# An antibody Fv against a DUF2187 domain-containing protein

## The starting interface

The starting design is an antibody Fv whose heavy chain (HC) and light chain (LC) sit across the strands and adjoining loops of a DUF2187 domain-containing protein. All structures here are modeled, so every effect on binding is a prediction rather than a measurement.

Target: MKIGKIEIKEGDKIRFMIGIRIFIGTIKQITEYNDVIVEDLLGNIIAFKPRNAKFIQLLTEEEWNRILERYNQNKK

Starting design: VH: EVQLLESGGRLVQPGGSLTLSCAASGFTFSNYDMSWLRQAPGKGLEWVSGISTDSKFTYYAASVKGRFTISRDNSKNTLYLQMNSLTADDTAVYYCAKFRQPGTVVDTLDYWGQGTLVTVSS VL: DIQMTQSPSTLSASVGDRVNITCRASQSISDDLAWYQQKPGKAPKFLMYKASTLHTGVPSRFSGSGSGTEFTLTISSLQPDDFATYYCQHYYIFPGTFGQGTKVEIK

Predicted complex (target, then binder):
């Protein structure tokens, strides 16, 4: 699936904005009705239409691992 | 005509368990994502849980996550909610509802059942 | 989460009155807003989606307006069947949330 110039698929680690909120998570599914289903760092499932998301960024494995490390340290 | 009929609500003690059922008719059940919602006496509407057409994805409000399990049987046109570790805060009328468009939860709920009352009282 | 705040909480009106109910979102939700009607002891009834598109069978005296953060449900000439509690709901991101409700009572 394309959102703007970015191709996304199941398993991608993404950062994106909906309204004023920033979300970070893993794409679990992209449905045939273009629901993008994401599991966030807390394990919550959210879903959205591509047109409602802004500043979608595919995260590299290194970027994702750094985010996970900071998250786990802050949850102590 | 679209019909949703909940059943299974009753009085239970705190810590108890209960399964709700919702019988669906008048539409192709397997094409639609489904949801449970609730309304405590004298209070507003609260979303509880949702499930995709194929059960691959289940969704829970923070207040029920880990205690409630949503499921569906597309061969029986039935939606279920297993409720465990019930507390007084779970006392509500529980509604079964259908998402408006096939295969999406990023939508509103166009048909609701009449509800079934769950009372959790010591 | 996106919070939905309705005003007023309660509104007293007479048959024939023009009634406006306001719903405010804590952030922009575009026009991804639905309205529901609920009578005591009954299930919610779906009225409209996309802020202004009426569901099948909803009388034309109901209308909706707004986008972004501010939305209004209007009943142009209140009928006896319209005394109920009204809820807004966003569906901009799943899960959507509901307003706390506006009760329309007979004056």

Numbering is sequential along each chain, and residues without an HC or LC label belong to the target.

HC V106 lies against the target's D35, A47, F48 and K49, while LC F94 pairs backbone to backbone with A47. To one side, LC Y92 and LC I93 cover I18, and LC D1 forms a salt bridge with R21. Elsewhere, HC F57 rests on K28, Q29 and I37, and HC P102 meets Y33. Each variant is built on and compared with the template, the best design so far.

## The acidic site at D35 and the strand at I45

With D to N at HC position 33, the variant ranks better and becomes the template. The aspartate sits near the target's D35, which is also negative, whereas the asparagine has no stable partner. Relief of charge repulsion is the likely benefit.

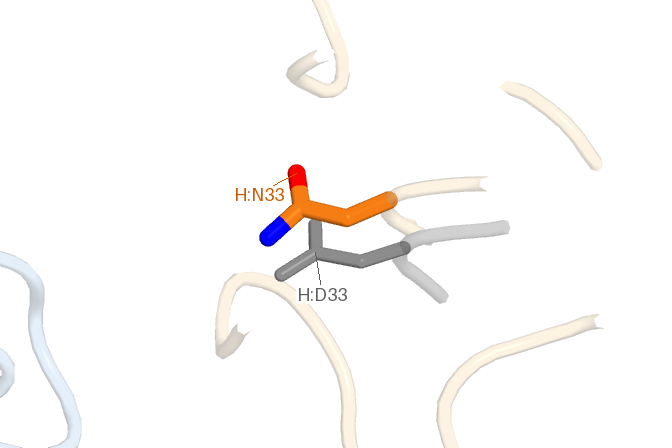
D to N at HC position 33, old side chain gray and new orange, with no target residue (blue in other close-ups) near enough to draw. The close-ups each come from a single predicted structure, whose polar contacts are dashed; the description keeps to bonds found in a majority of the models.

Combining Y to R at HC position 59 with Q to L at LC position 27 ranks worse. HC R59 keeps I45 and hydrogen-bonds to its backbone, but trades I37 for N44; LC position 27 touches G19 either way. The R21 salt bridge and a bond from HC K65 to G43 disappear, which may outweigh the gains.

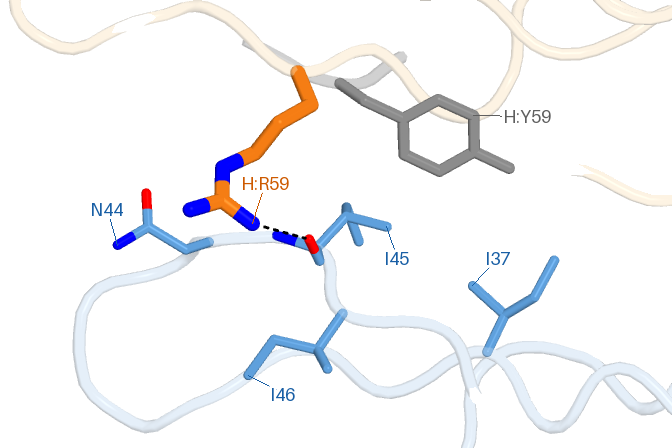
Y to R at HC position 59, with target I37, N44, I45 and I46.

V to T at HC position 105 ranks worse. The backbone hydrogen bond to D35 survives, though HC T104 loses its contact with Y33. Threonine is shaped much like valine, so its added polarity may be what suits this site poorly.

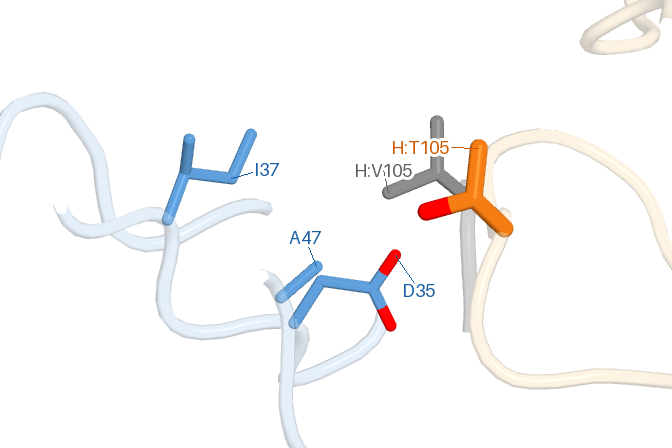
V to T at HC position 105, near target D35, I37 and A47.

Together, V to F at HC position 105 and V to L at HC position 106 rank better, and both are carried forward. Both positions give up backbone hydrogen bonds to D35, but HC F105 reaches I37 and HC L106 still lies against D35, A47, F48 and K49. Larger nonpolar side chains plausibly cover this surface more fully, although neither substitution can be credited alone.

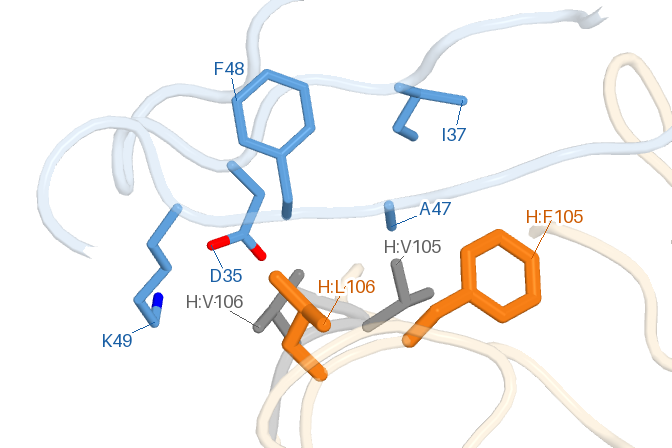
V to F at HC position 105 and V to L at HC position 106, with target D35, I37, A47, F48 and K49.

## The I18 patch and the Y33 loop

A variant with I to W at LC position 93 ranks worse. The isoleucine touches I18, F23 and I46; tryptophan keeps I18 and F23 but exchanges I46 for R21. The broad ring probably fits this hydrophobic cluster less well.

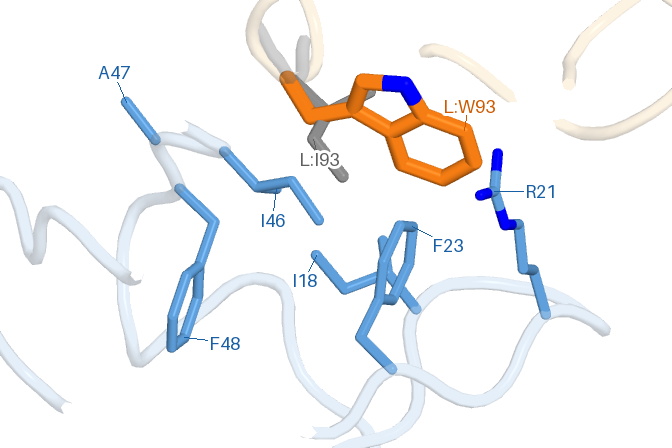
I to W at LC position 93, among target I18, R21, F23 and I46.

T to S at HC position 104 ranks better and enters the template. Threonine hydrogen-bonds to D35, while serine settles against Y33 instead. Removing the methyl group may let the loop sit more comfortably, and the bond to D35 appears dispensable.

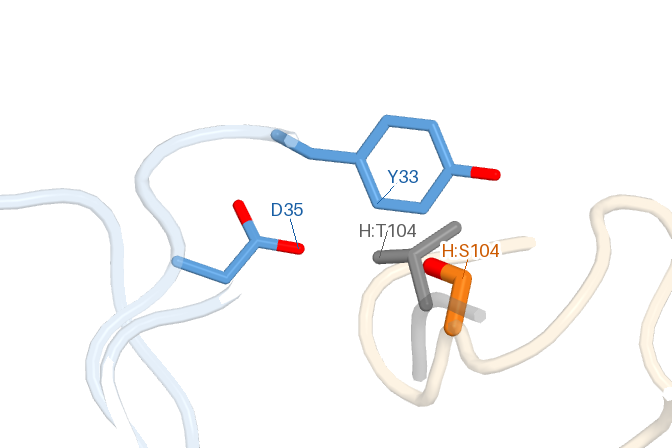
T to S at HC position 104, beside target Y33 and D35.

Pairing Y to W at LC position 92 with I to T at LC position 93 ranks far worse. In the template these residues together cover I18, F23, I46 and N52; the variant cannot be placed reliably on the target. Extra bulk at one position or lost hydrophobic surface at the other could be responsible.

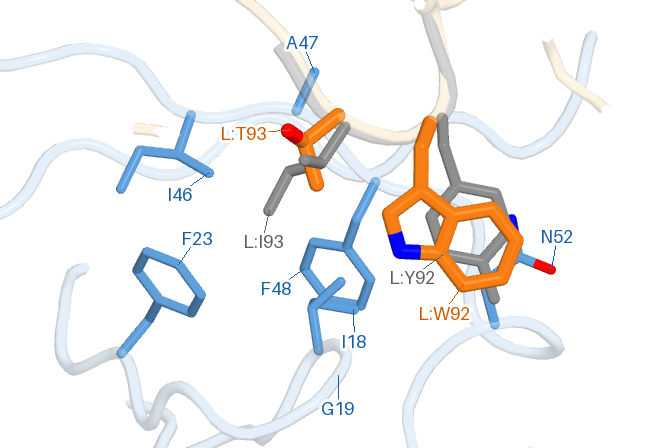
Y to W at LC position 92 and I to T at LC position 93, with target I18, F23, I46 and N52.

## Around K28, A47 and R51

With F to Y at HC position 57, the design ranks worse. The tyrosine stays on K28 and Q29 and gains a hydrogen bond to E10, but leaves I45. HC F105 also loses I45 and the R21 salt bridge breaks, so the new polar contact seems a poor exchange.

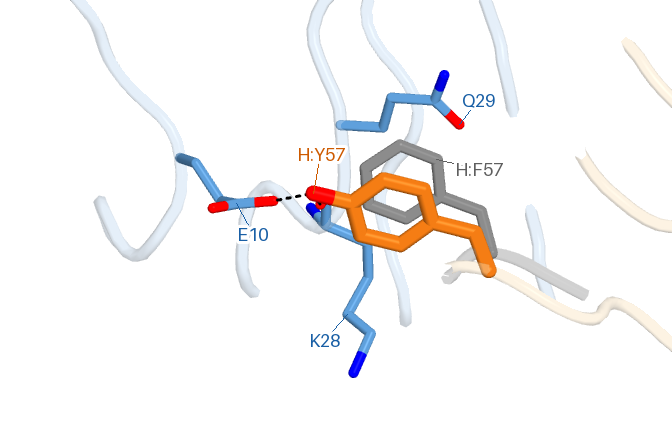
F to Y at HC position 57, with the old binder laid onto the new pose near target E10, K28 and Q29.

L to P at HC position 106 plus D to Y at LC position 32 ranks far worse. No dependable pose emerges. In the template LC D32 only grazes N52, whereas HC L106 sits against D35, A47 and F48. Proline, which shortens that side chain and constrains the backbone, is the likelier cause.

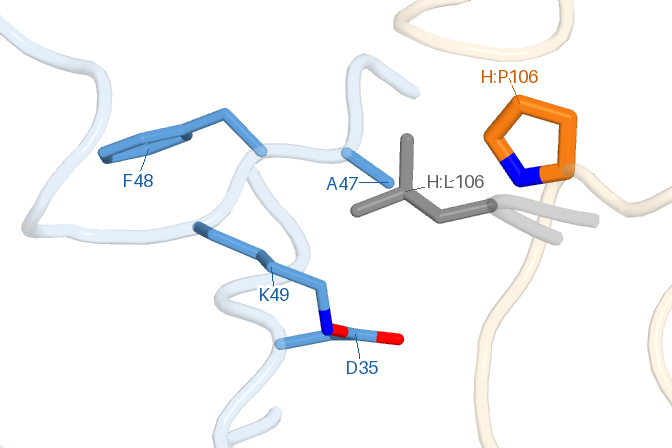
L to P at HC position 106, laid onto the template's pose beside target D35, A47, F48 and K49.

On its own, F to I at LC position 94 ranks far worse. Isoleucine preserves the backbone pairing with A47 but does not reach I45 as the ring does. HC F105 loses I45 too, and the R21 salt bridge goes, suggesting that the ring helps seat both chains.

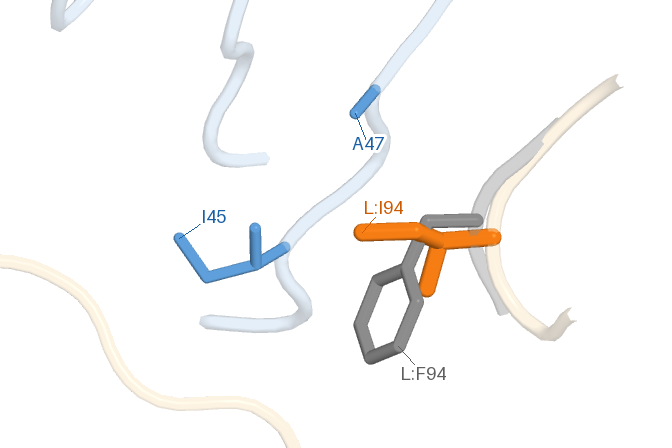
F to I at LC position 94, with target I45 and A47.

The variant carrying F to M at HC position 57 and D to Y at LC position 32 ranks better and is the new template. Flexible HC M57 retains K28, Q29 and I45 while adding I37. LC Y32 replaces a glancing contact with N52 by lying along K49 and hydrogen-bonding to R51. Either gain could matter, and the tyrosine's acceptance here points further to proline in the earlier pair.

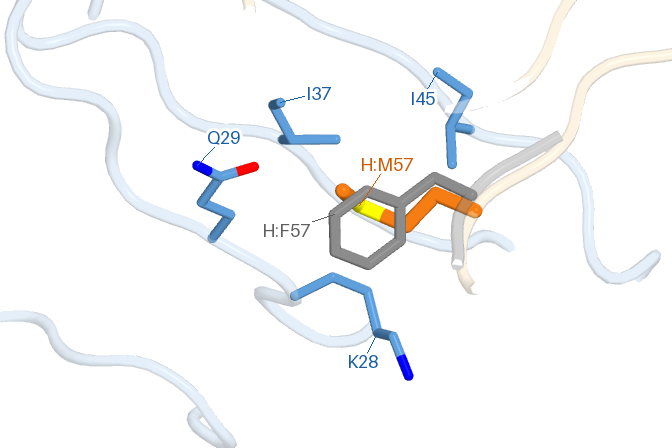
F to M at HC position 57, with target K28, Q29, I37 and I45.

## The strand from G43 to F48

T to F at HC position 58 ranks about level with the template and is not kept. Both residues pair with I45 through the backbone, an interaction that needs no particular side chain, which probably explains the indifference.

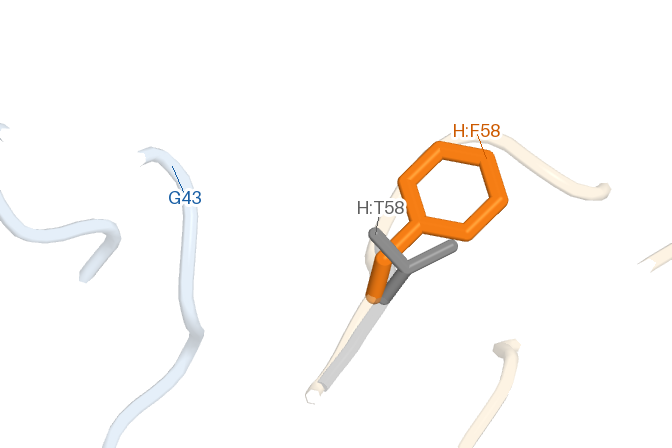
T to F at HC position 58, near target G43.

When Y to R at LC position 32 accompanies F to V at LC position 94, the variant ranks far worse. Its pose is too uncertain to assign contacts. Arginine would put positive charge where the tyrosine meets K49 and R51, and valine would presumably fall short of I45, as isoleucine does.

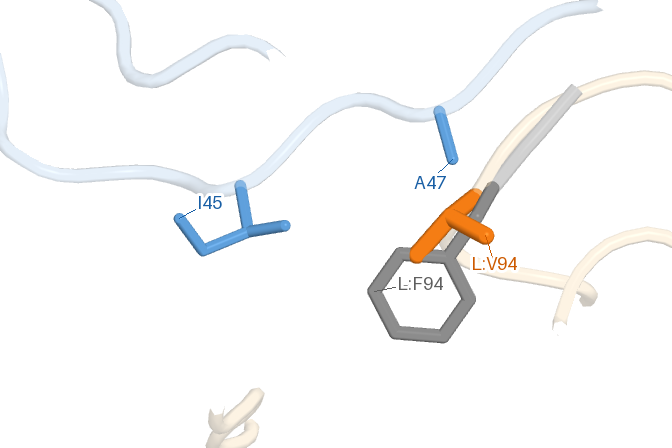
F to V at LC position 94, with target I45 and A47.

F to Y at LC position 94 ranks far worse. The ring still meets I45 and A47 and the backbone pairing holds, so the contacts do not explain the drop. One possibility is that the hydroxyl is poorly accommodated in these nonpolar surroundings.

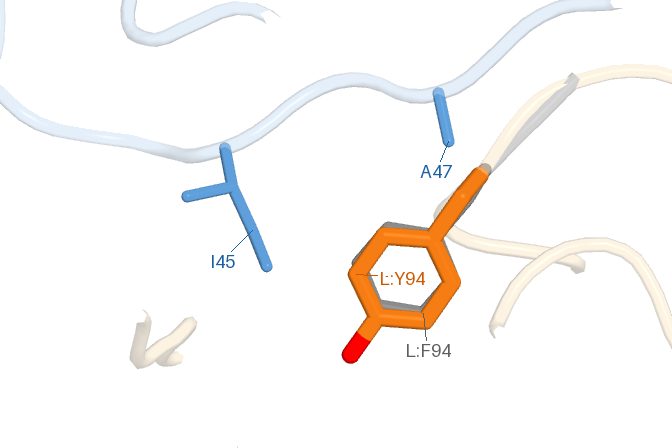
F to Y at LC position 94, beside target I45 and A47.

With L to Y at HC position 106, the design ranks far worse. Leucine's contacts with D35, A47, F48 and K49 dwindle to a light brush against A47. The pose shifts and LC Y32 loses K49, as though the ring were too large for the site.

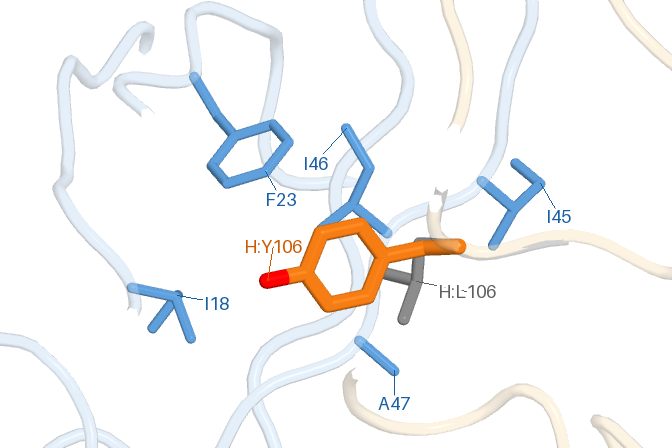
L to Y at HC position 106, with the old binder laid onto the new pose near target I18, F23, I45, I46 and A47.

M to Y at HC position 57, combined with I to A at LC position 93, ranks far worse. HC Y57 again bonds to E10, abandoning I37 and I45, while LC A93 loses I18, F23 and I46 and only skims A47. The binder shifts, and its backbone bonds to N44 and I45 break. Lost hydrophobic contact at both sites may contribute.

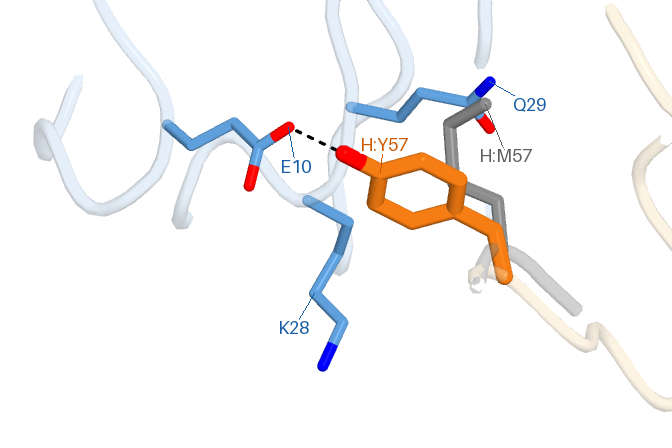
M to Y at HC position 57, with the old binder laid onto the new pose beside target E10, K28 and Q29.

## CDR-H3 and its neighbors

A variant with L to I at HC position 106 and F to I at LC position 94 ranks far worse. HC I106 keeps leucine's partners, but LC I94 again misses I45, and the HC backbone bonds to N44 and I45 are lost. The LC substitution is very costly alone in an earlier template, so it could account for this result.

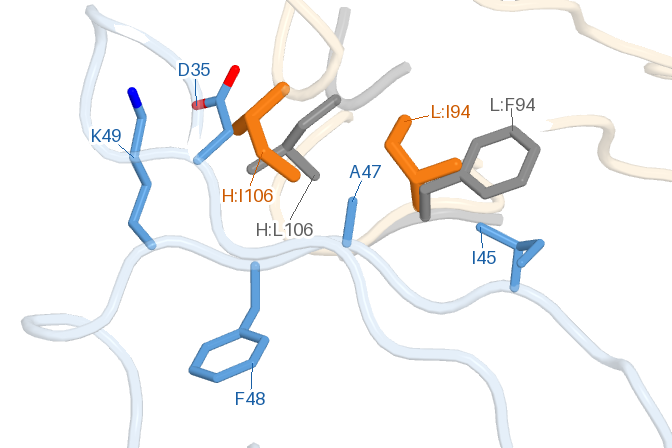
L to I at HC position 106 and F to I at LC position 94, with target D35, I45, A47, F48 and K49.

P to V at HC position 102 ranks worse. Both residues make a backbone hydrogen bond to Y33, so the contacts offer no reason. Proline's rigidity may help hold the loop in shape.

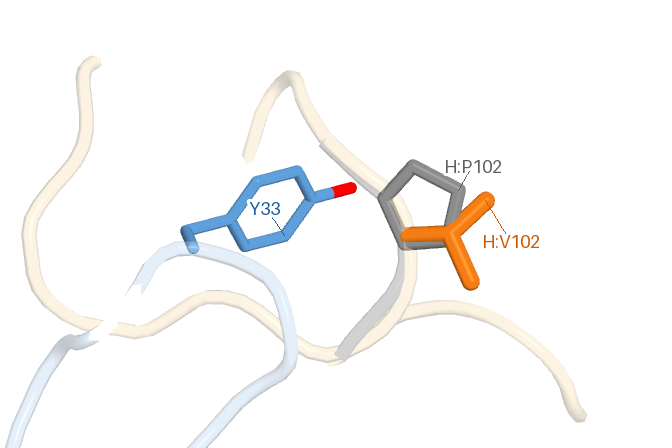
P to V at HC position 102, next to target Y33.

## The whole interface

The best design is the template that gains HC M57 and LC Y32, and it ranks far better than the start. It also carries HC N33, HC S104, HC F105 and HC L106, and its interface is predicted with confidence.

Final design: VH: EVQLLESGGRLVQPGGSLTLSCAASGFTFSNYNMSWLRQAPGKGLEWVSGISTDSKMTYYAASVKGRFTISRDNSKNTLYLQMNSLTADDTAVYYCAKFRQPGSFLDTLDYWGQGTLVTVSS VL: DIQMTQSPSTLSASVGDRVNITCRASQSISDYLAWYQQKPGKAPKFLMYKASTLHTGVPSRFSGSGSGTEFTLTISSLQPDDFATYYCQHYYIFPGTFGQGTKVEIK

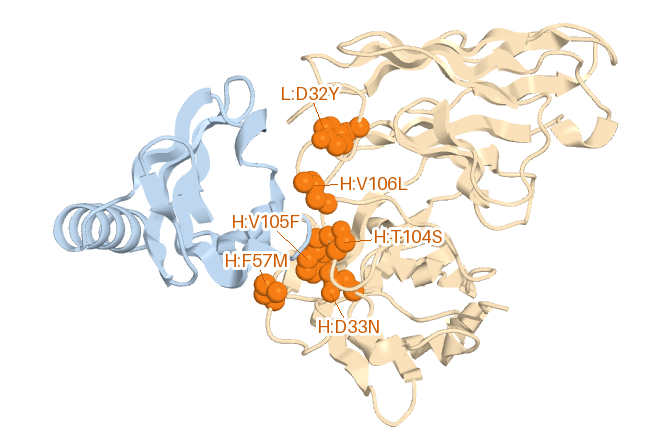
The final complex, with the target pale blue, the binder pale orange and side chains that differ from the start as orange spheres.

The predictions favor a closely fitted nonpolar center over the target's I45 to F48: phenylalanine at LC position 94, and leucine at HC position 106 alongside HC F105. On the flanks, they favor isoleucine at LC position 93 against I18, F23 and I46, and the pairing of HC M57, which spans I37 and I45, with LC Y32 at K49 and R51. Near D35 and Y33, they prefer neutral HC N33, small HC S104 and rigid HC P102.

The same predictions argue against negative charge near D35, a smaller or hydroxylated residue at LC position 94, tyrosine and probably proline at HC position 106, and tryptophan at LC position 93. An added hydrogen bond is not expected to help when it costs hydrophobic contact with I45.